The binder, a nanobody, covered a strand near the N terminus of an archaeal ParE toxin and the helices that follow it, a surface mixing hydrophobic and charged side chains. ParE is the toxin of the type II toxin-antitoxin system parDE. All structures and binding effects described here were computed, not measured.

Target sequence: MAYGLEFSEEAVIQLERIDKTTTKRILKKIESVMSDPQNFFKRLSGRPEYKLRVGAYRIIADIDDSEKKVFIRTVGNRKNIYGKL

Starting nanobody: QVQLQESGGGLVQAGGSLRLSCAASGNIDDLLLMGWYRQAPGKEREFVAAILSDKYTMYADSVKGRFTISRDNAKNTVYLQMNSLKPEDTAVYYCASIEHGYWGQGTQVTVSS

Predicted starting complex, target first:
């Protein structure tokens, strides 16, 4: 059963600022992993959040297995993403 | 090129409901993340709701539980069902293709107390 998916307001704003080709790749990847997000998102070391890599970009999320929900917190370039956490 | 045309705005009393529609035309196969934004006089545009494909929905906290976004790919139309409307929901509502930055011209929603 696929997980539910929600985005933070900040993540939506961040997606607005990324070029359309990259944004499309990010969105397609996120959608493709919702049936089994734990196999694709990797837990951040020393933190409760998870990351998904798409090229130079990282998608930071909370995953709630009991509610079957993925909550996208931030989307950003790998050079900048950890400062935004 | 994509054109977005909103409809369904109007005047409604507090507690009432409206359904906004956004018809998309042009090269629409490339529209993944569609959504609604709103702008009240003297305020910045703010995110309201979005839908990825026809399945995953996203909402601003201020509208969760009251608004529902949906998408009919056969009609190339995105809907915003707005229930339990409040005066603070008064704004011009814009349909958008979020990843492309395409915007409609807006439809006015006015909620009277």
């Amino acid at each position: 059963m696929a997980y539910g998916l929600e985005f933070s307001e900040e993540a939506v704003i961040q997606l607005e600022r990324i070029d359309k080709t990259t944004t499309k790749r990010i969105l397609k990847k996120i959608e493709s992993v919702m049936s089994d997000p734990q196999n694709f998102f990797k837990r951040l070391s020393g933190r409760p959040e998870y990351k998904l890599r798409v090229g130079a970009y990282r998608i930071i999320a909370d995953i709630d297995d009991s509610e079957k929900k993925v909550f996208i917190r931030t989307v950003g370039n790998r050079k900048n993403i950890y400062g935004k956490l | 090129q994509v054109q977005l045309q909103e409809s369904g705005g109007g005047l409604v009393q507090a507690g009432g409901s409206l359904r906004l529609s956004c018809a998309a035309s042009g090269n629409i196969d490339d529209l993944l993340l569609m959504g609604w934004y709103r702008q009240a006089p003297g305020k910045e545009r703010e995110f309201v709701a979005a839908i990825l494909s026809d399945k995953y929905t996203m909402y601003a906290d201020s509208v969760k539980g009251r608004f529902t976004i949906s998408r009919d790919n056969a009609k190339n139309t995105v809907y915003l069902q707005m229930n339990s409307l409040k005066p603070e929901d008064t704004a011009v509502y814009y349909c958008a293709s979020i990843e492309h930055g395409y915007w409609g011209q807006g439809t006015q929603v006015t909620v009277s107390s």

Residues are numbered sequentially along each chain, not by an antibody scheme. Each design was compared with its parent, the best design up to that point.

The first design, Y56M/I98F, changed two binder residues: Tyr56 in CDR2, which lay against the target's Leu5, Glu31 and Met34, and Ile98 in CDR3, which touched the target's Val12 and Glu16. Predicted affinity decreased sharply. The complex could not be modelled reliably, and the effects of losing one ring and adding another could not be separated.

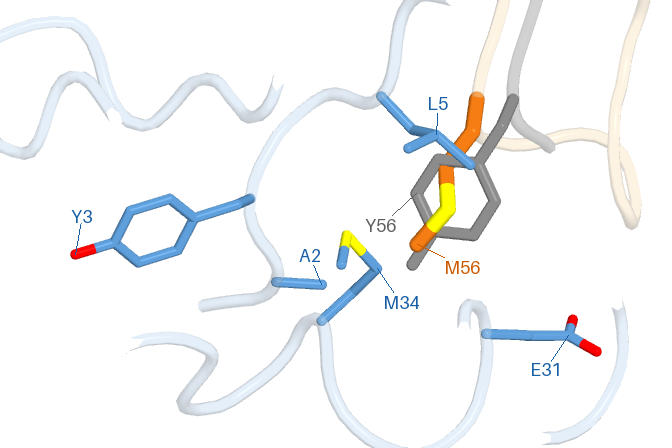
Y56M near the target's Leu5, Glu31 and Met34, with the old side chain in gray, the new one in orange and target residues in blue. Throughout, dashed lines are the polar contacts of just the one model drawn; a bond that most other predictions lack is treated as absent in the text.

Y56S altered the same tyrosine alone and was predicted to weaken binding. No dependable binding geometry emerged. Serine keeps a hydroxyl but lacks the ring, so the broad packing surface of tyrosine probably mattered.

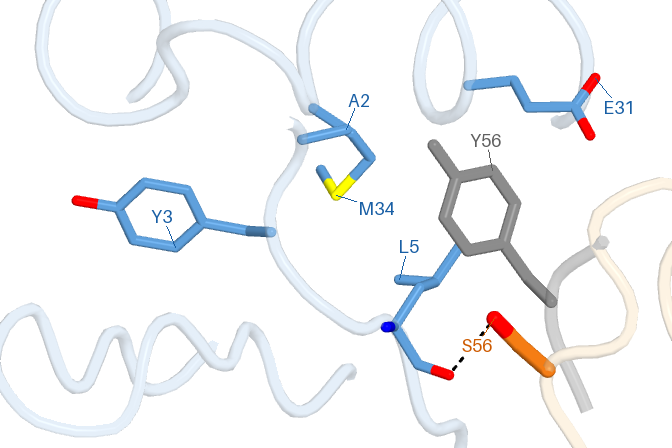
Y56S with the target's Leu5, Glu31 and Met34.

S53P/Y56V combined another replacement of Tyr56 with one of CDR2 Ser53, which hydrogen-bonded to the target's Glu31. The calculation strongly disfavored the pair and left the binder's placement uncertain. Proline cannot donate a hydrogen bond and valine is much shorter than tyrosine, so either could have contributed.

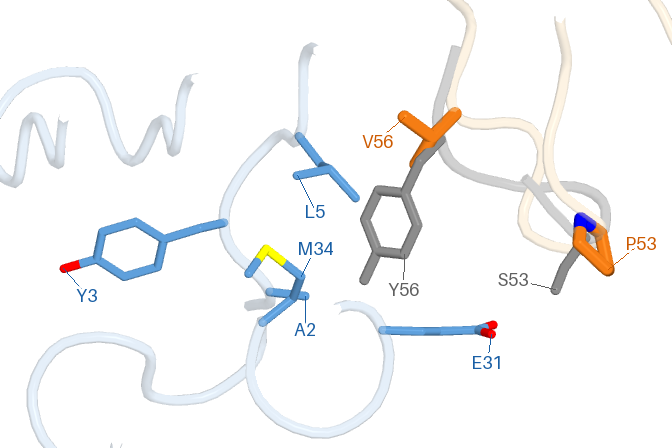
S53P/Y56V with the target's Leu5, Glu31 and Met34.

Y102Q replaced a CDR3 tyrosine that made no consistent contact with the target. Predicted affinity was essentially unchanged. Glutamine made no lasting contact either, suggesting that the position lay outside the interface.

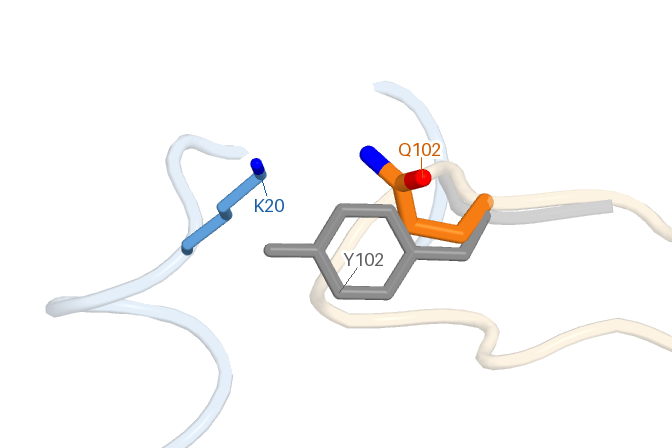
Y102Q and the target's Lys20.

In S53V/E99Q, the serine bonded to Glu31 was mutated together with CDR3 Glu99, which rested on the target's Thr23. The modelled interface deteriorated, and no clear pose was obtained. The loss of a hydroxyl, of a negative charge or of both may have been responsible.

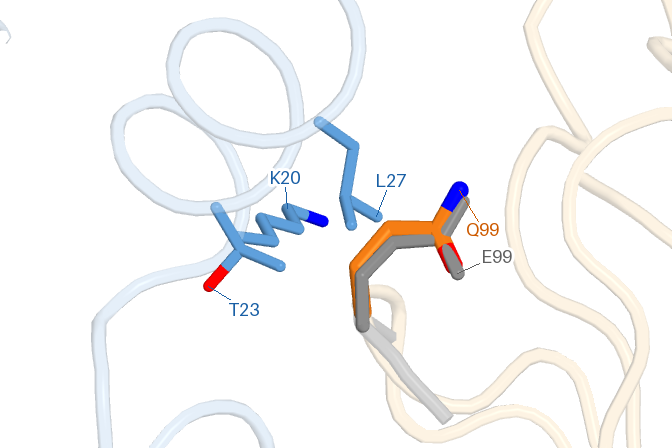
E99Q with the target's Lys20, Thr23 and Leu27.

L32Y/L52V changed two leucines that met the target's Leu27. Leu32 in CDR1 also touched the target's Lys24 and Lys28, while Leu52 in CDR2 reached Glu31. The design was disfavored by the calculation, with no trustworthy model of the complex. Enlarging one side chain and shortening the other may have spoiled the hydrophobic fit, although neither was tested alone.

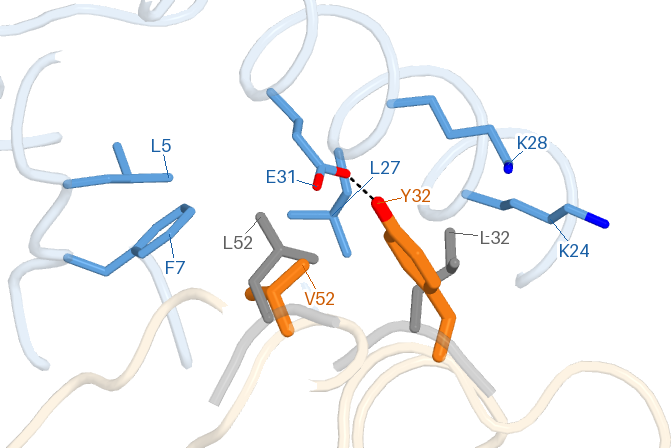
L32Y/L52V with the target's Phe7, Lys24, Leu27, Lys28 and Glu31.

S53N/M58S mutated the serine facing Glu31 along with CDR2 Met58, which lay on the target's Phe7. Predicted affinity increased, and this design became the parent. Asn53 preserved the hydrogen bond to Glu31. Ser58 still touched Phe7 and added a hydrogen bond to its backbone, while the binder's His100 lost contact with the target's Lys20. A small polar residue may suit the edge of the target strand, but the gain could not be assigned to one mutation.

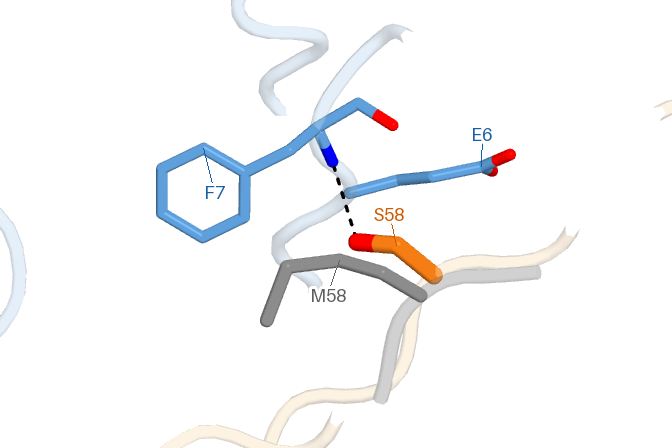
M58S with the target's Glu6 and Phe7.

E99D shortened the CDR3 glutamate, which in this parent touched the target's Thr23 and Leu27. The mutation was predicted to strengthen binding and was carried forward. Aspartate touched the same residues, so the contacts did not explain the gain.

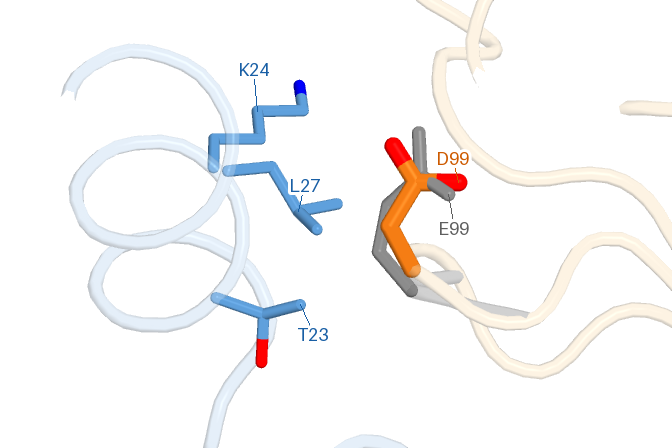
E99D with the target's Thr23, Lys24 and Leu27.

H100N replaced the adjacent CDR3 histidine, which now leaned on the target's Lys24 and hydrogen-bonded to it. The modelled interface improved greatly, making this the new parent. Asn100 kept the hydrogen bond without the packing. In addition, the binder's Asp99 formed a salt bridge with Lys24, and its Asp30 gained a backbone hydrogen bond with that lysine. The smaller side chain plausibly let CDR1 and CDR3 close around Lys24.

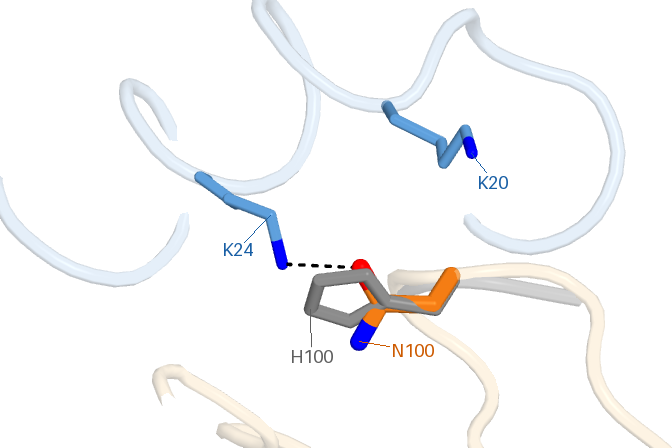
H100N with the target's Lys20 and Lys24.

I28T altered a CDR1 isoleucine with no persistent target contact. The calculation showed no clear preference, and the parent was retained. Threonine also stayed clear of the target, which probably explains the tolerance.

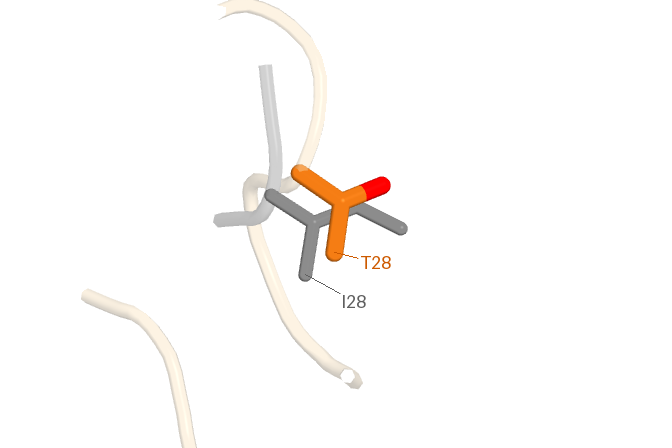
I28T, with no target residue near enough to be drawn.

T57I changed a CDR2 threonine that only grazed the target's Leu5 and Glu6. Predicted affinity decreased. Isoleucine made the same marginal contacts, leaving the loss unexplained.

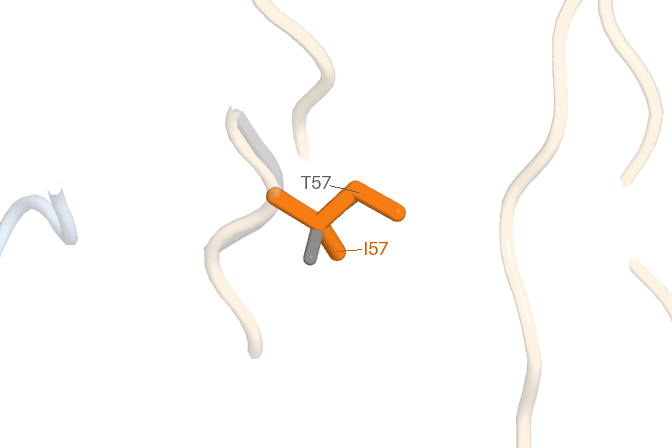
T57I, with no target residue within drawing range.

S58F replaced the serine that touched the target's Phe7 and bonded to its backbone. This was predicted to weaken binding severely. Phe58 spread over the target's Leu5, Glu6 and Phe7, but the hydrogen bond disappeared. The binder's Phe47 also lost contact with the target's Glu9, and its Leu52 with Phe7. The ring seemed to gain local packing by displacing its neighbors from the target.

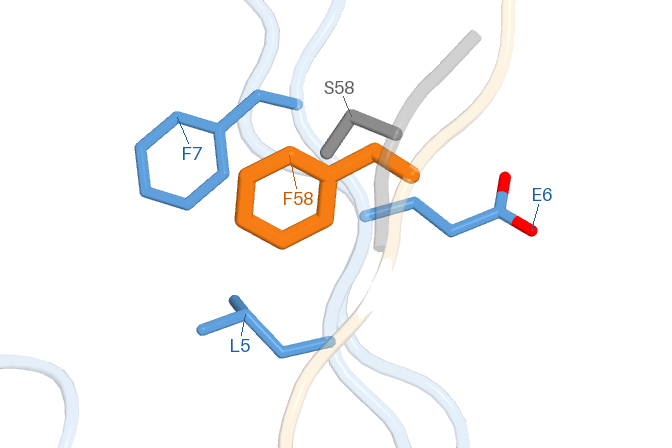
S58F with the target's Leu5, Glu6 and Phe7.

Y56N returned to the CDR2 tyrosine, now lying against the target's Gly4, Leu5 and Glu31. The calculation disfavored it. Asn56 touched Leu5 and hydrogen-bonded to its backbone but reached neither Gly4 nor Glu31, and the binder's Leu52 shifted from Phe7 to Glu31. As the serine variant had suggested, a polar group apparently could not substitute for the ring.

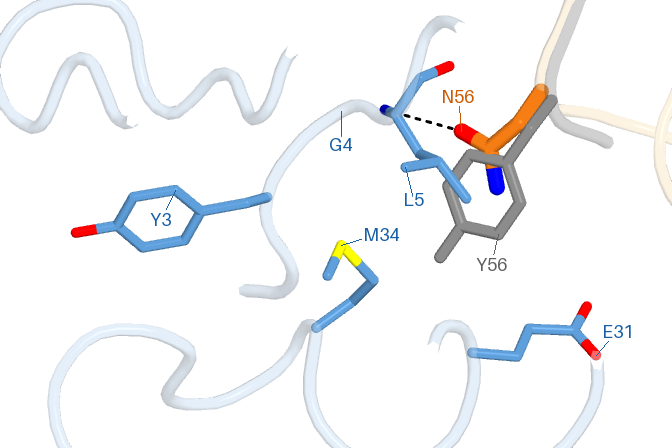
Y56N with the target's Gly4, Leu5, Glu31 and Met34.

D30Q neutralized the CDR1 aspartate, which met the target's Lys24 through packing, a salt bridge and a backbone hydrogen bond. Predicted affinity stayed about level, and the mutation was not kept. Gln30 lost the salt bridge, retained the other interactions and hydrogen-bonded to the target's Lys28. Either the new bond compensated or the salt bridge had contributed little.

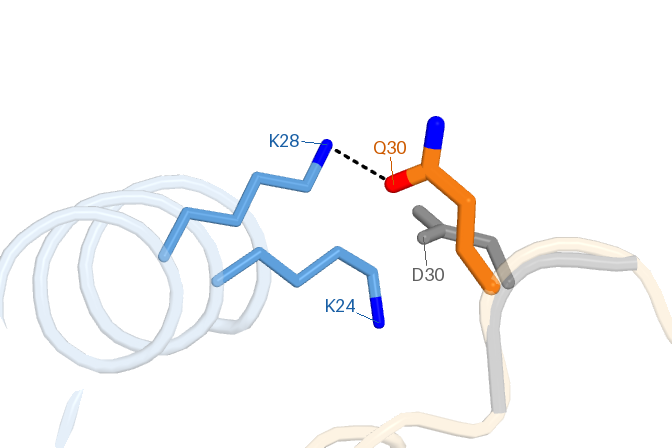
D30Q with the target's Lys24 and Lys28.

D99Y replaced the CDR3 aspartate that paired with the target's Lys24 and touched Leu27. The modelled interface deteriorated markedly. Tyr99 lay against the target's Lys20, Thr23 and Leu27, but the salt bridge was gone. So were the hydrogen bonds of binder residues Asp30 and Asn100 with Lys24, and the contact of the binder's Leu32 with Leu27. A bulky, uncharged residue probably broke up the whole arrangement around the lysine.

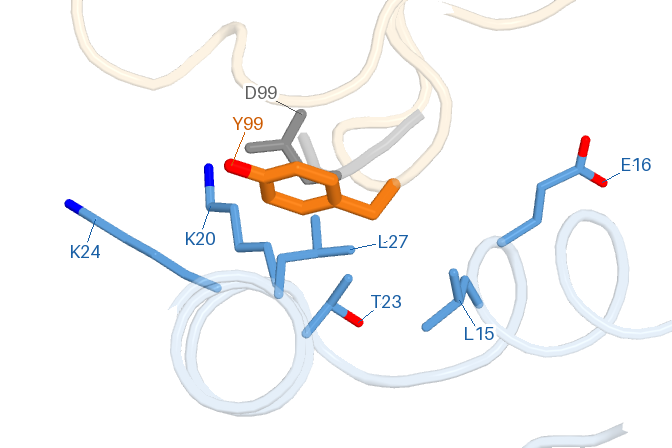
D99Y with the target's Lys20, Thr23, Lys24 and Leu27.

D30N exchanged the CDR1 aspartate facing Lys24 for its amide. The effect on predicted binding was negligible, and the parent stood. Asn30 kept the packing and backbone hydrogen bond but gained nothing in place of the salt bridge, suggesting that the charge here was dispensable.

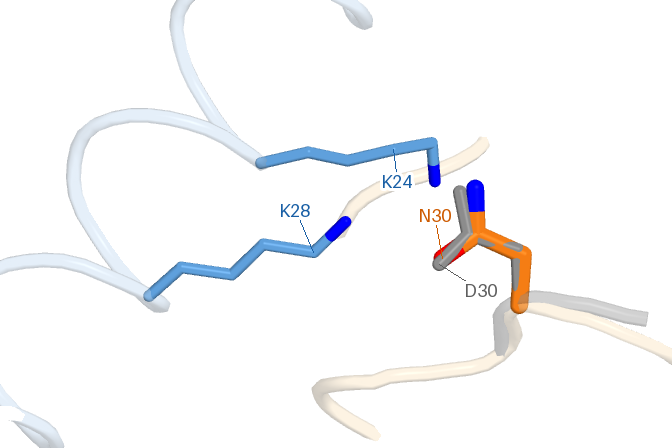
D30N with the target's Lys24 and Lys28.

S58L substituted leucine for the serine bonded to the target's Phe7 backbone. Predicted affinity decreased steeply. Leu58 touched Phe7 without a hydrogen bond. As with phenylalanine, the binder's Phe47 left Glu9 and its Leu52 left Phe7, while its Tyr56 traded contact with Gly4 for Met34. Both results suggested that this site needed a small side chain able to hydrogen-bond to the strand.

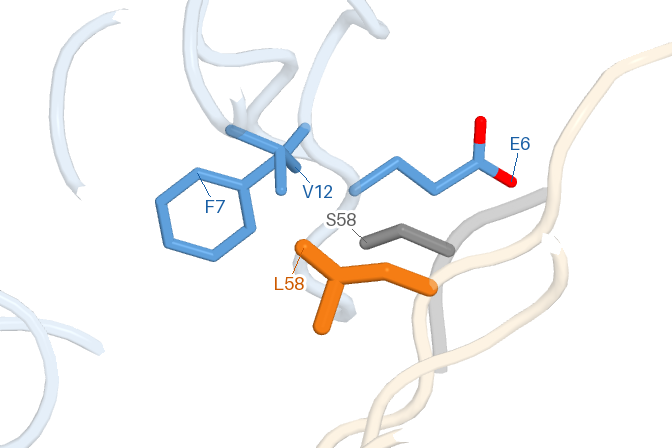
S58L with the target's Glu6, Phe7 and Val12.

The best design overall carried S53N/M58S/E99D/H100N. It was strongly favored over the starting nanobody by the calculation, and its interface was modelled with confidence.

Final sequence: QVQLQESGGGLVQAGGSLRLSCAASGNIDDLLLMGWYRQAPGKEREFVAAILNDKYTSYADSVKGRFTISRDNAKNTVYLQMNSLKPEDTAVYYCASIDNGYWGQGTQVTVSS

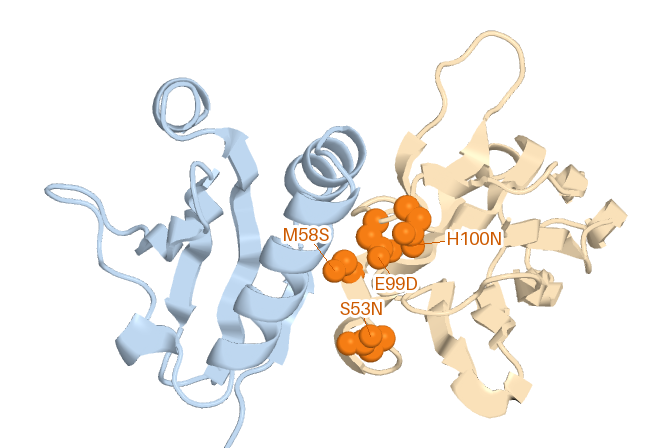
The final complex, with the target in pale blue, the binder in pale orange and the side chains that differ from the start as orange spheres.

Along the target strand, the predictions favored a tyrosine at binder position 56, covering Gly4, Leu5 and the nearby helical Glu31, and a small hydrogen-bonding serine at 58, against the Phe7 backbone. At the target's Lys24, they favored a short acidic residue at 99 and a compact amide at 100, while position 30 accepted an acid or an amide. The best model also had Asn53 bonded to the target's Glu31, and the binder's Leu32, Leu33 and Leu52 gathered on the target's Leu27.

The binder's Phe47 and Ile98 covered the target's Val12, its Tyr37 and Arg45 engaged Glu16, and its Lys64 paired with Glu6, although none of these was mutated alone. Positions 28 and 102 tolerated the polar replacements tried. The calculations argued against removing the ring at 56, placing isoleucine at 57, and introducing bulky side chains at 58 or 99, where added packing came at the cost of polar bonds and neighboring contacts.